# Editing a minibinder against clathrin heavy chain 1-like

The target is clathrin heavy chain 1-like from Mesangiospermae, possibly a single domain of it.

Target sequence: MLLNVIDIFVLVILWPAQRNLIREATAFLLDVLKPNLPEHGFLQTKVLEINLVTFPNVADAILANGMFSHYDRPRIAQLCEKAGLYVRALQVMPC

Starting binder: RRLSKEELVERLEELIKGLPPKQRRFFSFIARRLRESSEGSSDHEAFLEEVIEQMEKNGVSPEEIMNGIFRMYREAGAEFFRQLLQ

Predicted complex (target, then binder):
Amino acid sequence: MLLNVIDIFVLVILWPAQRNLIREATAFLLDVLKPNLPEHGFLQTKVLEINLVTFPNVADAILANGMFSHYDRPRIAQLCEKAGLYVRALQVMPC
Amino acid sequence: RRLSKEELVERLEELIKGLPPKQRRFFSFIARRLRESSEGSSDHEAFLEEVIEQMEKNGVSPEEIMNGIFRMYREAGAEFFRQLLQ
């Protein structure tokens, strides 16, 4: 695993959240994460988490399209409920 | 084509040369740490502390880091970055 690049993206997302950086980081990560690879589950979770808090409509679109399948389902289901996205919360729940 | 760690670092170093001085200094630190790191290391907290220290030392903001990443991404393409983000 190449530790340092993941840490840069975690830093950008976790450092005091700035709305303009979240949109740009999301667009970039969606492009890179499009192949839905298992090794990217951490980043799939992070991009969904920050958008469920900041831009719920973006997170809803990502989940609706079935783009990702390697993210932390219990965590994302909880955040979907908090965002009022109840259909998505049920869809995301662990099977 | 899957790139080795050495190939990834070499390509990253080339991309860094195209960045403004502050971003160049910061990303050169990142490339050095990648070159020195053991395969399989996952100590995110220790590395994150070093990254914060280097941002302060070089006067680089999160926005400047993101802009540097975007410039390198435009040059290198998505496949390179997918391998970098493992």

All structures here were computed, and every binding outcome was judged from those predicted interfaces rather than measured.

## Tyr73Lys and Leu85Phe

Together, Tyr73Lys and Leu85Phe made a better predicted binder and were carried forward. In binder helix 4, lysine kept contact with target Phe28 and replaced tyrosine's hydrogen bond to Asp31 with a salt bridge. In helix 5, phenylalanine still met target Val32 and Leu43 but traded Val5 and Phe9 for Phe28. Either the charge pair or the aromatic packing could have helped.

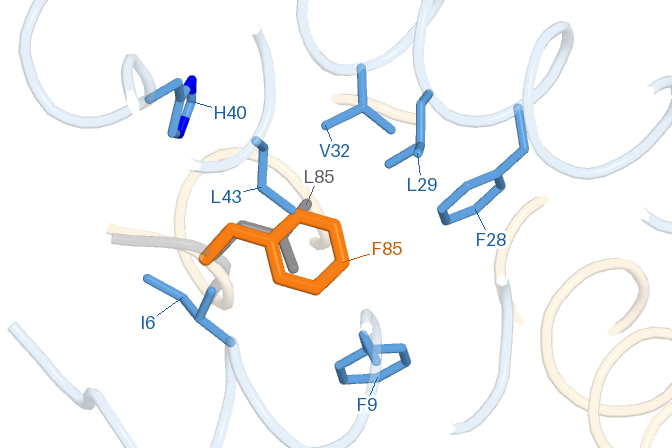
Leu85Phe near target Phe28, Val32 and Leu43, with the old side chain gray, the new one orange and target residues blue. The close-ups each come from a single predicted structure, whose polar contacts are dashed; only those that persist from model to model count as bonds in the text.

## Ile30Trp

With Ile30Trp, computed binding went down, so the working design stayed. The helix 2 tryptophan kept isoleucine's contact with target Ile8, reached Val5 and hydrogen-bonded to the Asn4 backbone. Elsewhere, binder Lys5 lost touch with target Leu2. The bulky ring may have disturbed the fit, though the contacts do not clearly explain the drop.

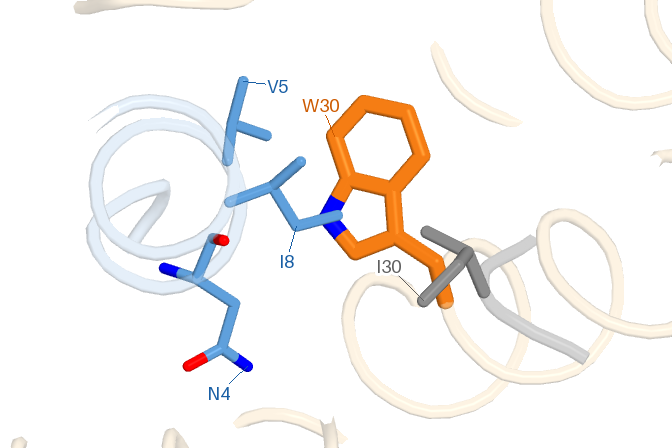
Ile30Trp beside target Asn4, Val5 and Ile8.

## Met66Val and Phe81Tyr

The variant carrying Met66Val and Phe81Tyr ranked far lower and was dropped. It could not be placed reliably on the target. Binder Met66 had rested on target Leu21 and Ala25, and binder Phe81 on Phe28 and Val32. Valine's shorter reach, a hydroxyl in a nonpolar patch, or both may have been responsible.

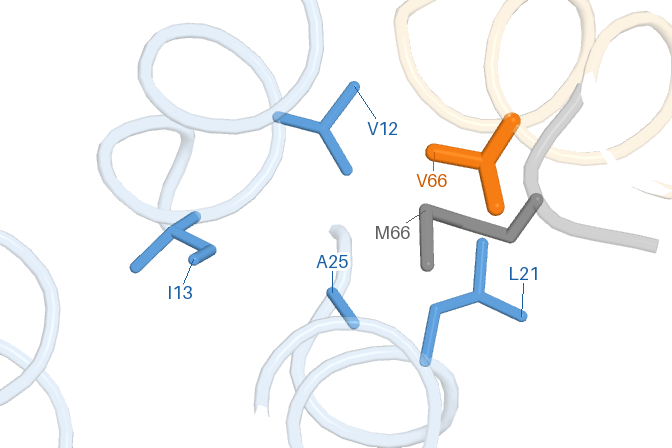
Met66Val with target Val12, Ile13, Leu21 and Ala25.

## Phe81Ile

Phe81Ile alone was predicted to be very harmful and was rejected. The model no longer found a dependable binding arrangement. Since isoleucine is also hydrophobic, target Phe28 and Val32 probably favored the size and flat shape of this helix 5 ring.

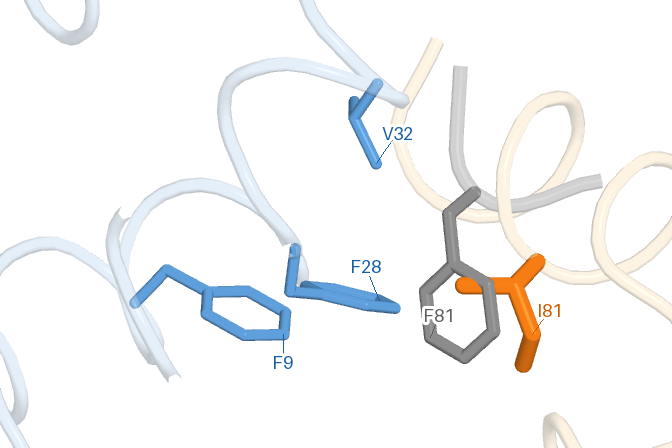
Phe81Ile near target Phe9, Phe28 and Val32.

## Phe85Asp

Computed binding went down sharply with Phe85Asp, and phenylalanine stayed. The variant's position on the target was uncertain. The ring had covered target Phe28, Val32 and Leu43, where a carboxylate would presumably give up water without finding a polar partner.

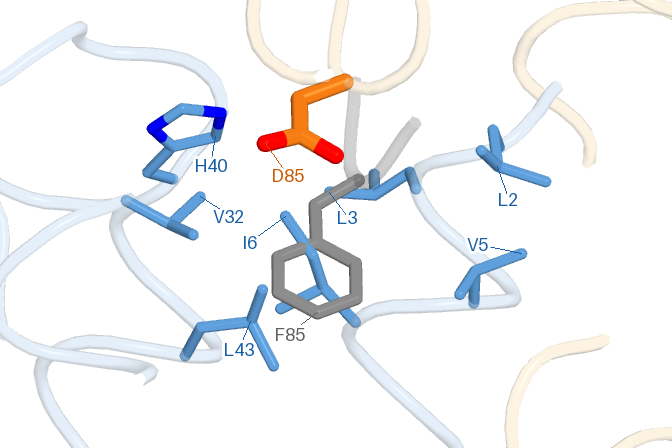
Phe85Asp with target Val5, Ile6, Val32 and Leu43.

## Arg82Asn

Arg82Asn gave a much poorer predicted binder, with no trustworthy complex, and was discarded. From helix 5, arginine had hydrogen-bonded to the backbone of target Asp31 and Val32 and lain against Val32, Pro35 and His40. Its own backbone also bonded to His40. Asparagine can donate hydrogen bonds, but was probably too short to span this site.

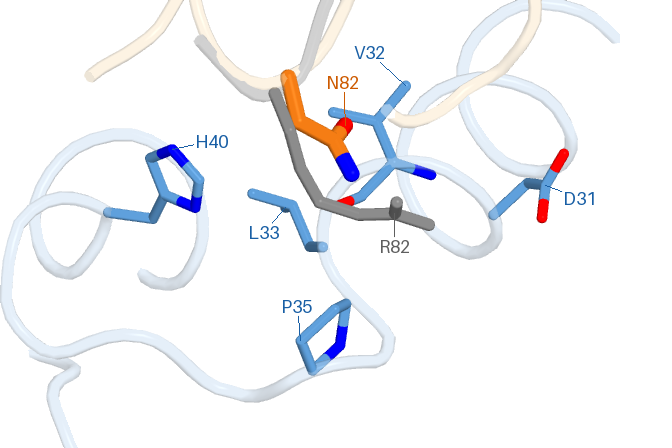
Arg82Asn, overlaid on the earlier design's pose, near target Asp31, Val32, Pro35 and His40.

## Phe47Tyr and Arg82Asn

Combining Phe47Tyr with Arg82Asn also ranked far worse than the working design, so neither was kept. Binder Phe47, in helix 3, had touched target Asn4 and Ile8, but this variant could not be positioned with confidence. Arg82Asn had done as much alone, leaving the tyrosine's effect unknown.

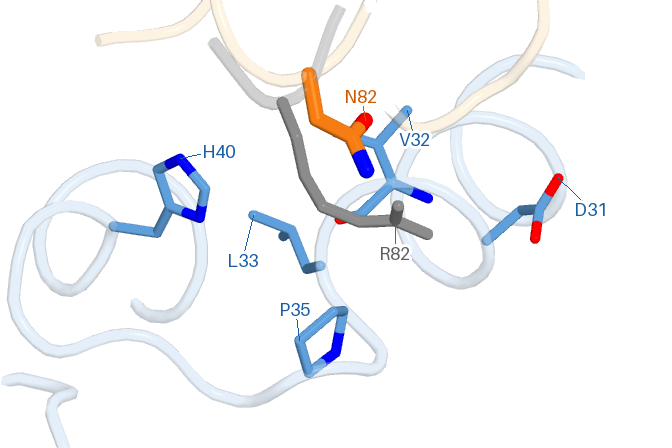
Arg82Asn from the double variant, superimposed on the earlier pose beside target Asp31, Val32 and His40.

## Met55Pro

Met55Pro ranked far higher and entered the working design. The helix 3 methionine had only grazed target Trp15, whereas proline packed against it. The binder also shifted, bringing its Met66 against target Glu24. Proline rings stack well on aromatic faces, but proline also bends helices, so the gain may have come from repositioning as much as from the new contact.

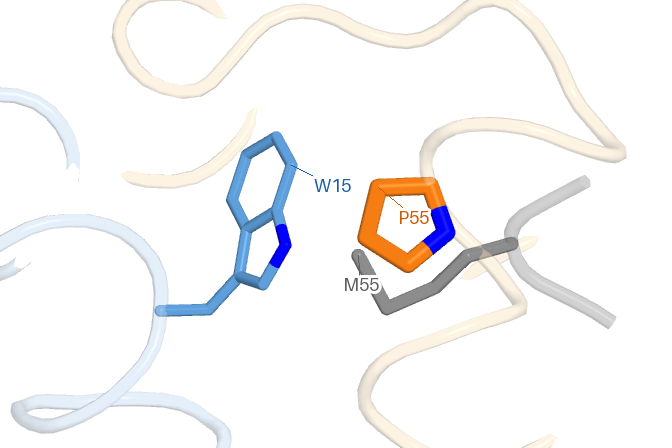
Met55Pro next to target Trp15.

## Phe85Glu

Phe85Glu was a far poorer predicted binder and was set aside, its placement unresolved. In the working design, binder Phe85 now contacted target Ile8 and Val12 as well as Phe28, Val32 and Leu43. Glutamate's extra length over aspartate brought no rescue, suggesting that this nonpolar surface disfavored an acid of either size.

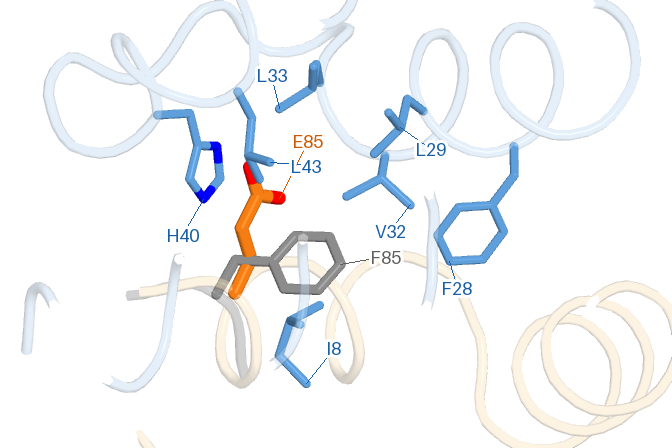
Phe85Glu, laid onto the earlier pose, among target Ile8, Phe28, Val32 and Leu43.

## Ile52Leu and Arg82Tyr

Ile52Leu with Arg82Tyr sent computed binding far down, and both were dropped. No reliable complex emerged. Binder Ile52, in helix 3, had packed against target Trp15 and bonded to it through its backbone. Losing arginine's hydrogen bonds to target Asp31 and Val32 was the likelier cause, given Arg82Asn, but the edits were not separated.

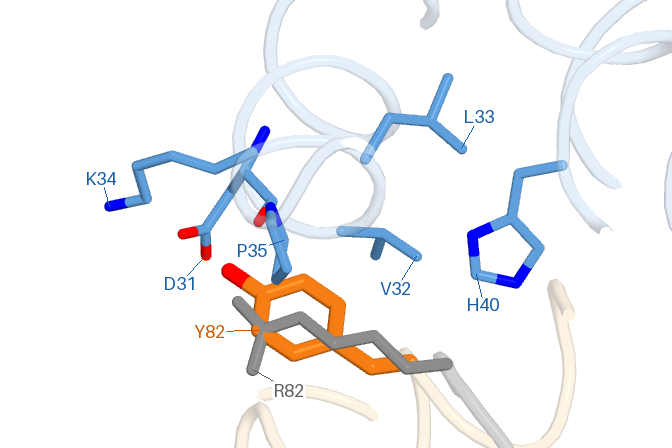
Arg82Tyr, placed on the earlier pose, near target Asp31, Val32, Pro35 and His40.

## Ile69Phe

Ile69Phe was predicted to be helpful and was retained. The helix 4 isoleucine had touched target Leu11, Val12 and Phe28. Phenylalanine kept Phe28 and met Val5 and Phe9 instead, plausibly forming an aromatic cluster. The binder moved again: its Phe26 and Val51 reached target Ile8 and its Ile65 reached Val12, while its Phe85 left Val32. This wider repacking may have contributed.

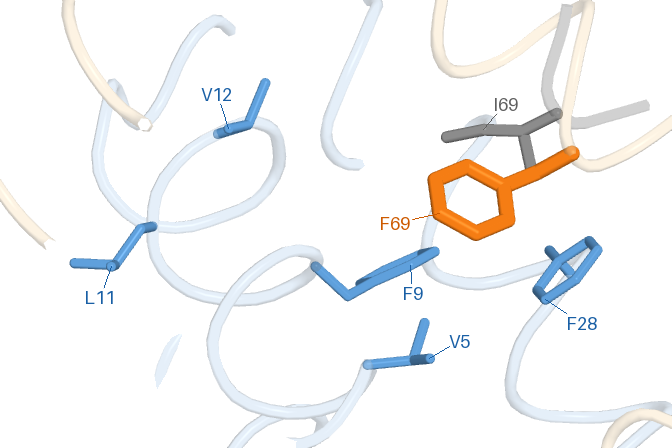
Ile69Phe with target Val5, Phe9, Leu11, Val12 and Phe28.

## Ile65Val

Ile65Val ranked about level with the working design, which kept isoleucine. Both side chains reached from helix 4 to target Val12 and Ile13, so the extra carbon apparently added little.

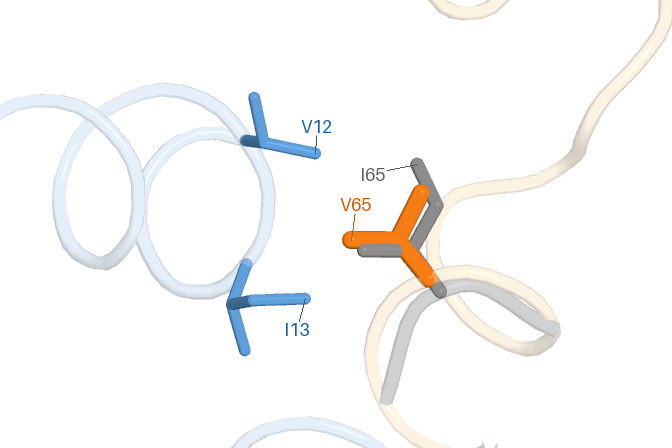
Ile65Val against target Val12 and Ile13.

## Ser38Val and Leu84Phe

The pair Ser38Val and Leu84Phe ranked far worse and was not adopted. Binder position 38, in helix 2, only brushed target Leu2 before and after, and position 84, in helix 5, stayed against Val5. These contacts neither explain the loss nor single out an edit.

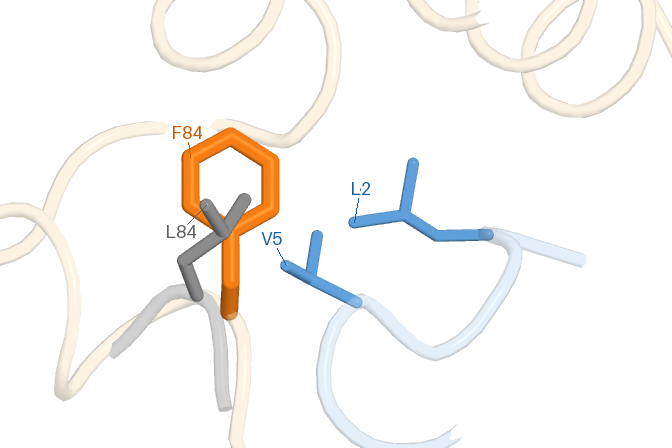
Leu84Phe near target Leu2 and Val5.

## Phe70Glu

Phe70Glu was predicted to be roughly harmless, but offered no gain and was left out. It removed helix 4 packing against target Glu24 and Phe28 and put a negative charge near Glu24. Both changes would ordinarily be unfavorable. Perhaps the position was exposed enough for water to screen the repulsion.

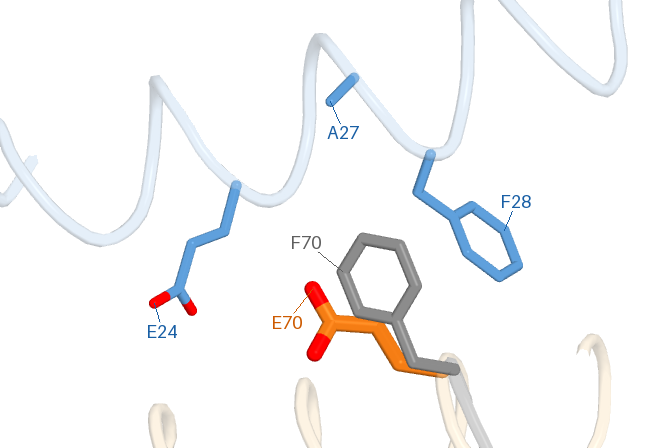
Phe70Glu beside target Glu24, Ala27 and Phe28.

## Arg33Lys

Computed binding hardly moved with Arg33Lys, and arginine remained. This helix 2 residue had only skimmed target Leu3, and lysine made no consistent contact. Binder His44 gained a hydrogen bond to target Asp7 without evident net benefit.

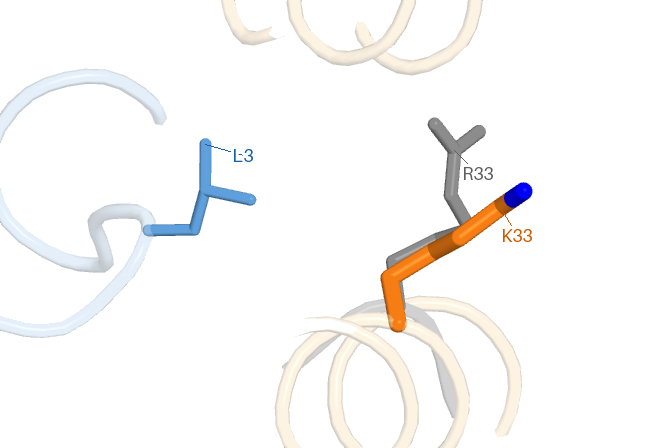
Arg33Lys near target Leu3.

## Arg82Ile

Arg82Ile was predicted to be strongly harmful and was rejected. Isoleucine still touched target Val32 and His40, but the position lost its hydrogen bonds and its contact with Pro35. Binder Met66 also left target Glu24. Together with Arg82Asn, this suggested that the site needed both length and hydrogen-bond donors.

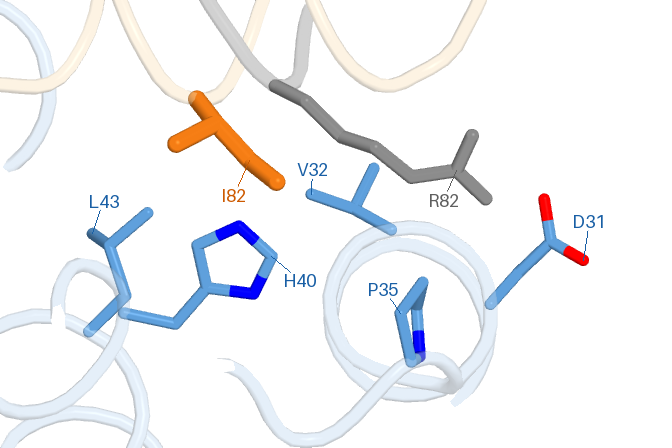
Arg82Ile with target Asp31, Val32, Pro35 and His40.

## The final design

The best design carried Tyr73Lys, Leu85Phe, Met55Pro and Ile69Phe. It ranked far above the start, with a confidently predicted interface.

Final binder: RRLSKEELVERLEELIKGLPPKQRRFFSFIARRLRESSEGSSDHEAFLEEVIEQPEKNGVSPEEIMNGFFRMKREAGAEFFRQLFQ

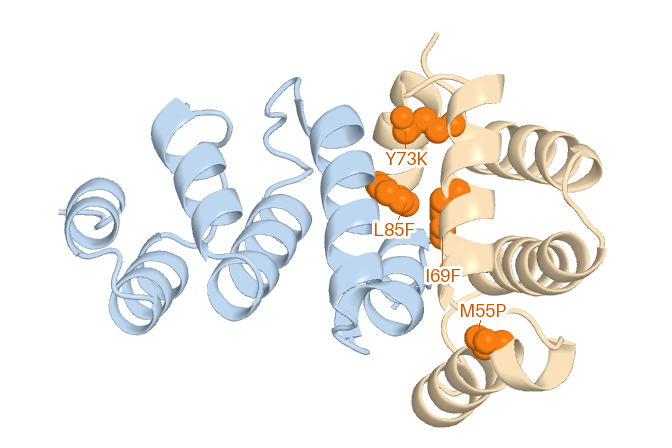
The final complex, with the target pale blue, the binder pale orange and side chains differing from the start as orange spheres.

## What the target wants from a binder

The predictions favor nonpolar side chains from binder helices 4 and 5 covering target Val5, Phe9, Phe28 and Val32. Phenylalanine suits binder positions 69, 81 and 85, with Met66 extending the cover toward target Leu21 and Ala25. Binder Phe26, Ile30, Phe47 and Val51 surround target Ile8.

Among polar contacts, the predictions favor Arg82 for reaching the backbone of target Asp31 and Val32. Binder Lys73 pairs with Asp31, although its benefit was never isolated. Proline is favored at binder position 55, possibly for its effect on shape, since its contact with target Trp15 did not persist in the final model.

In the binder, the predictions argue against acids at 85, isoleucine at 81, tryptophan at 30 and replacing Arg82. Positions 33, 65 and 70 each tolerated the one edit tried.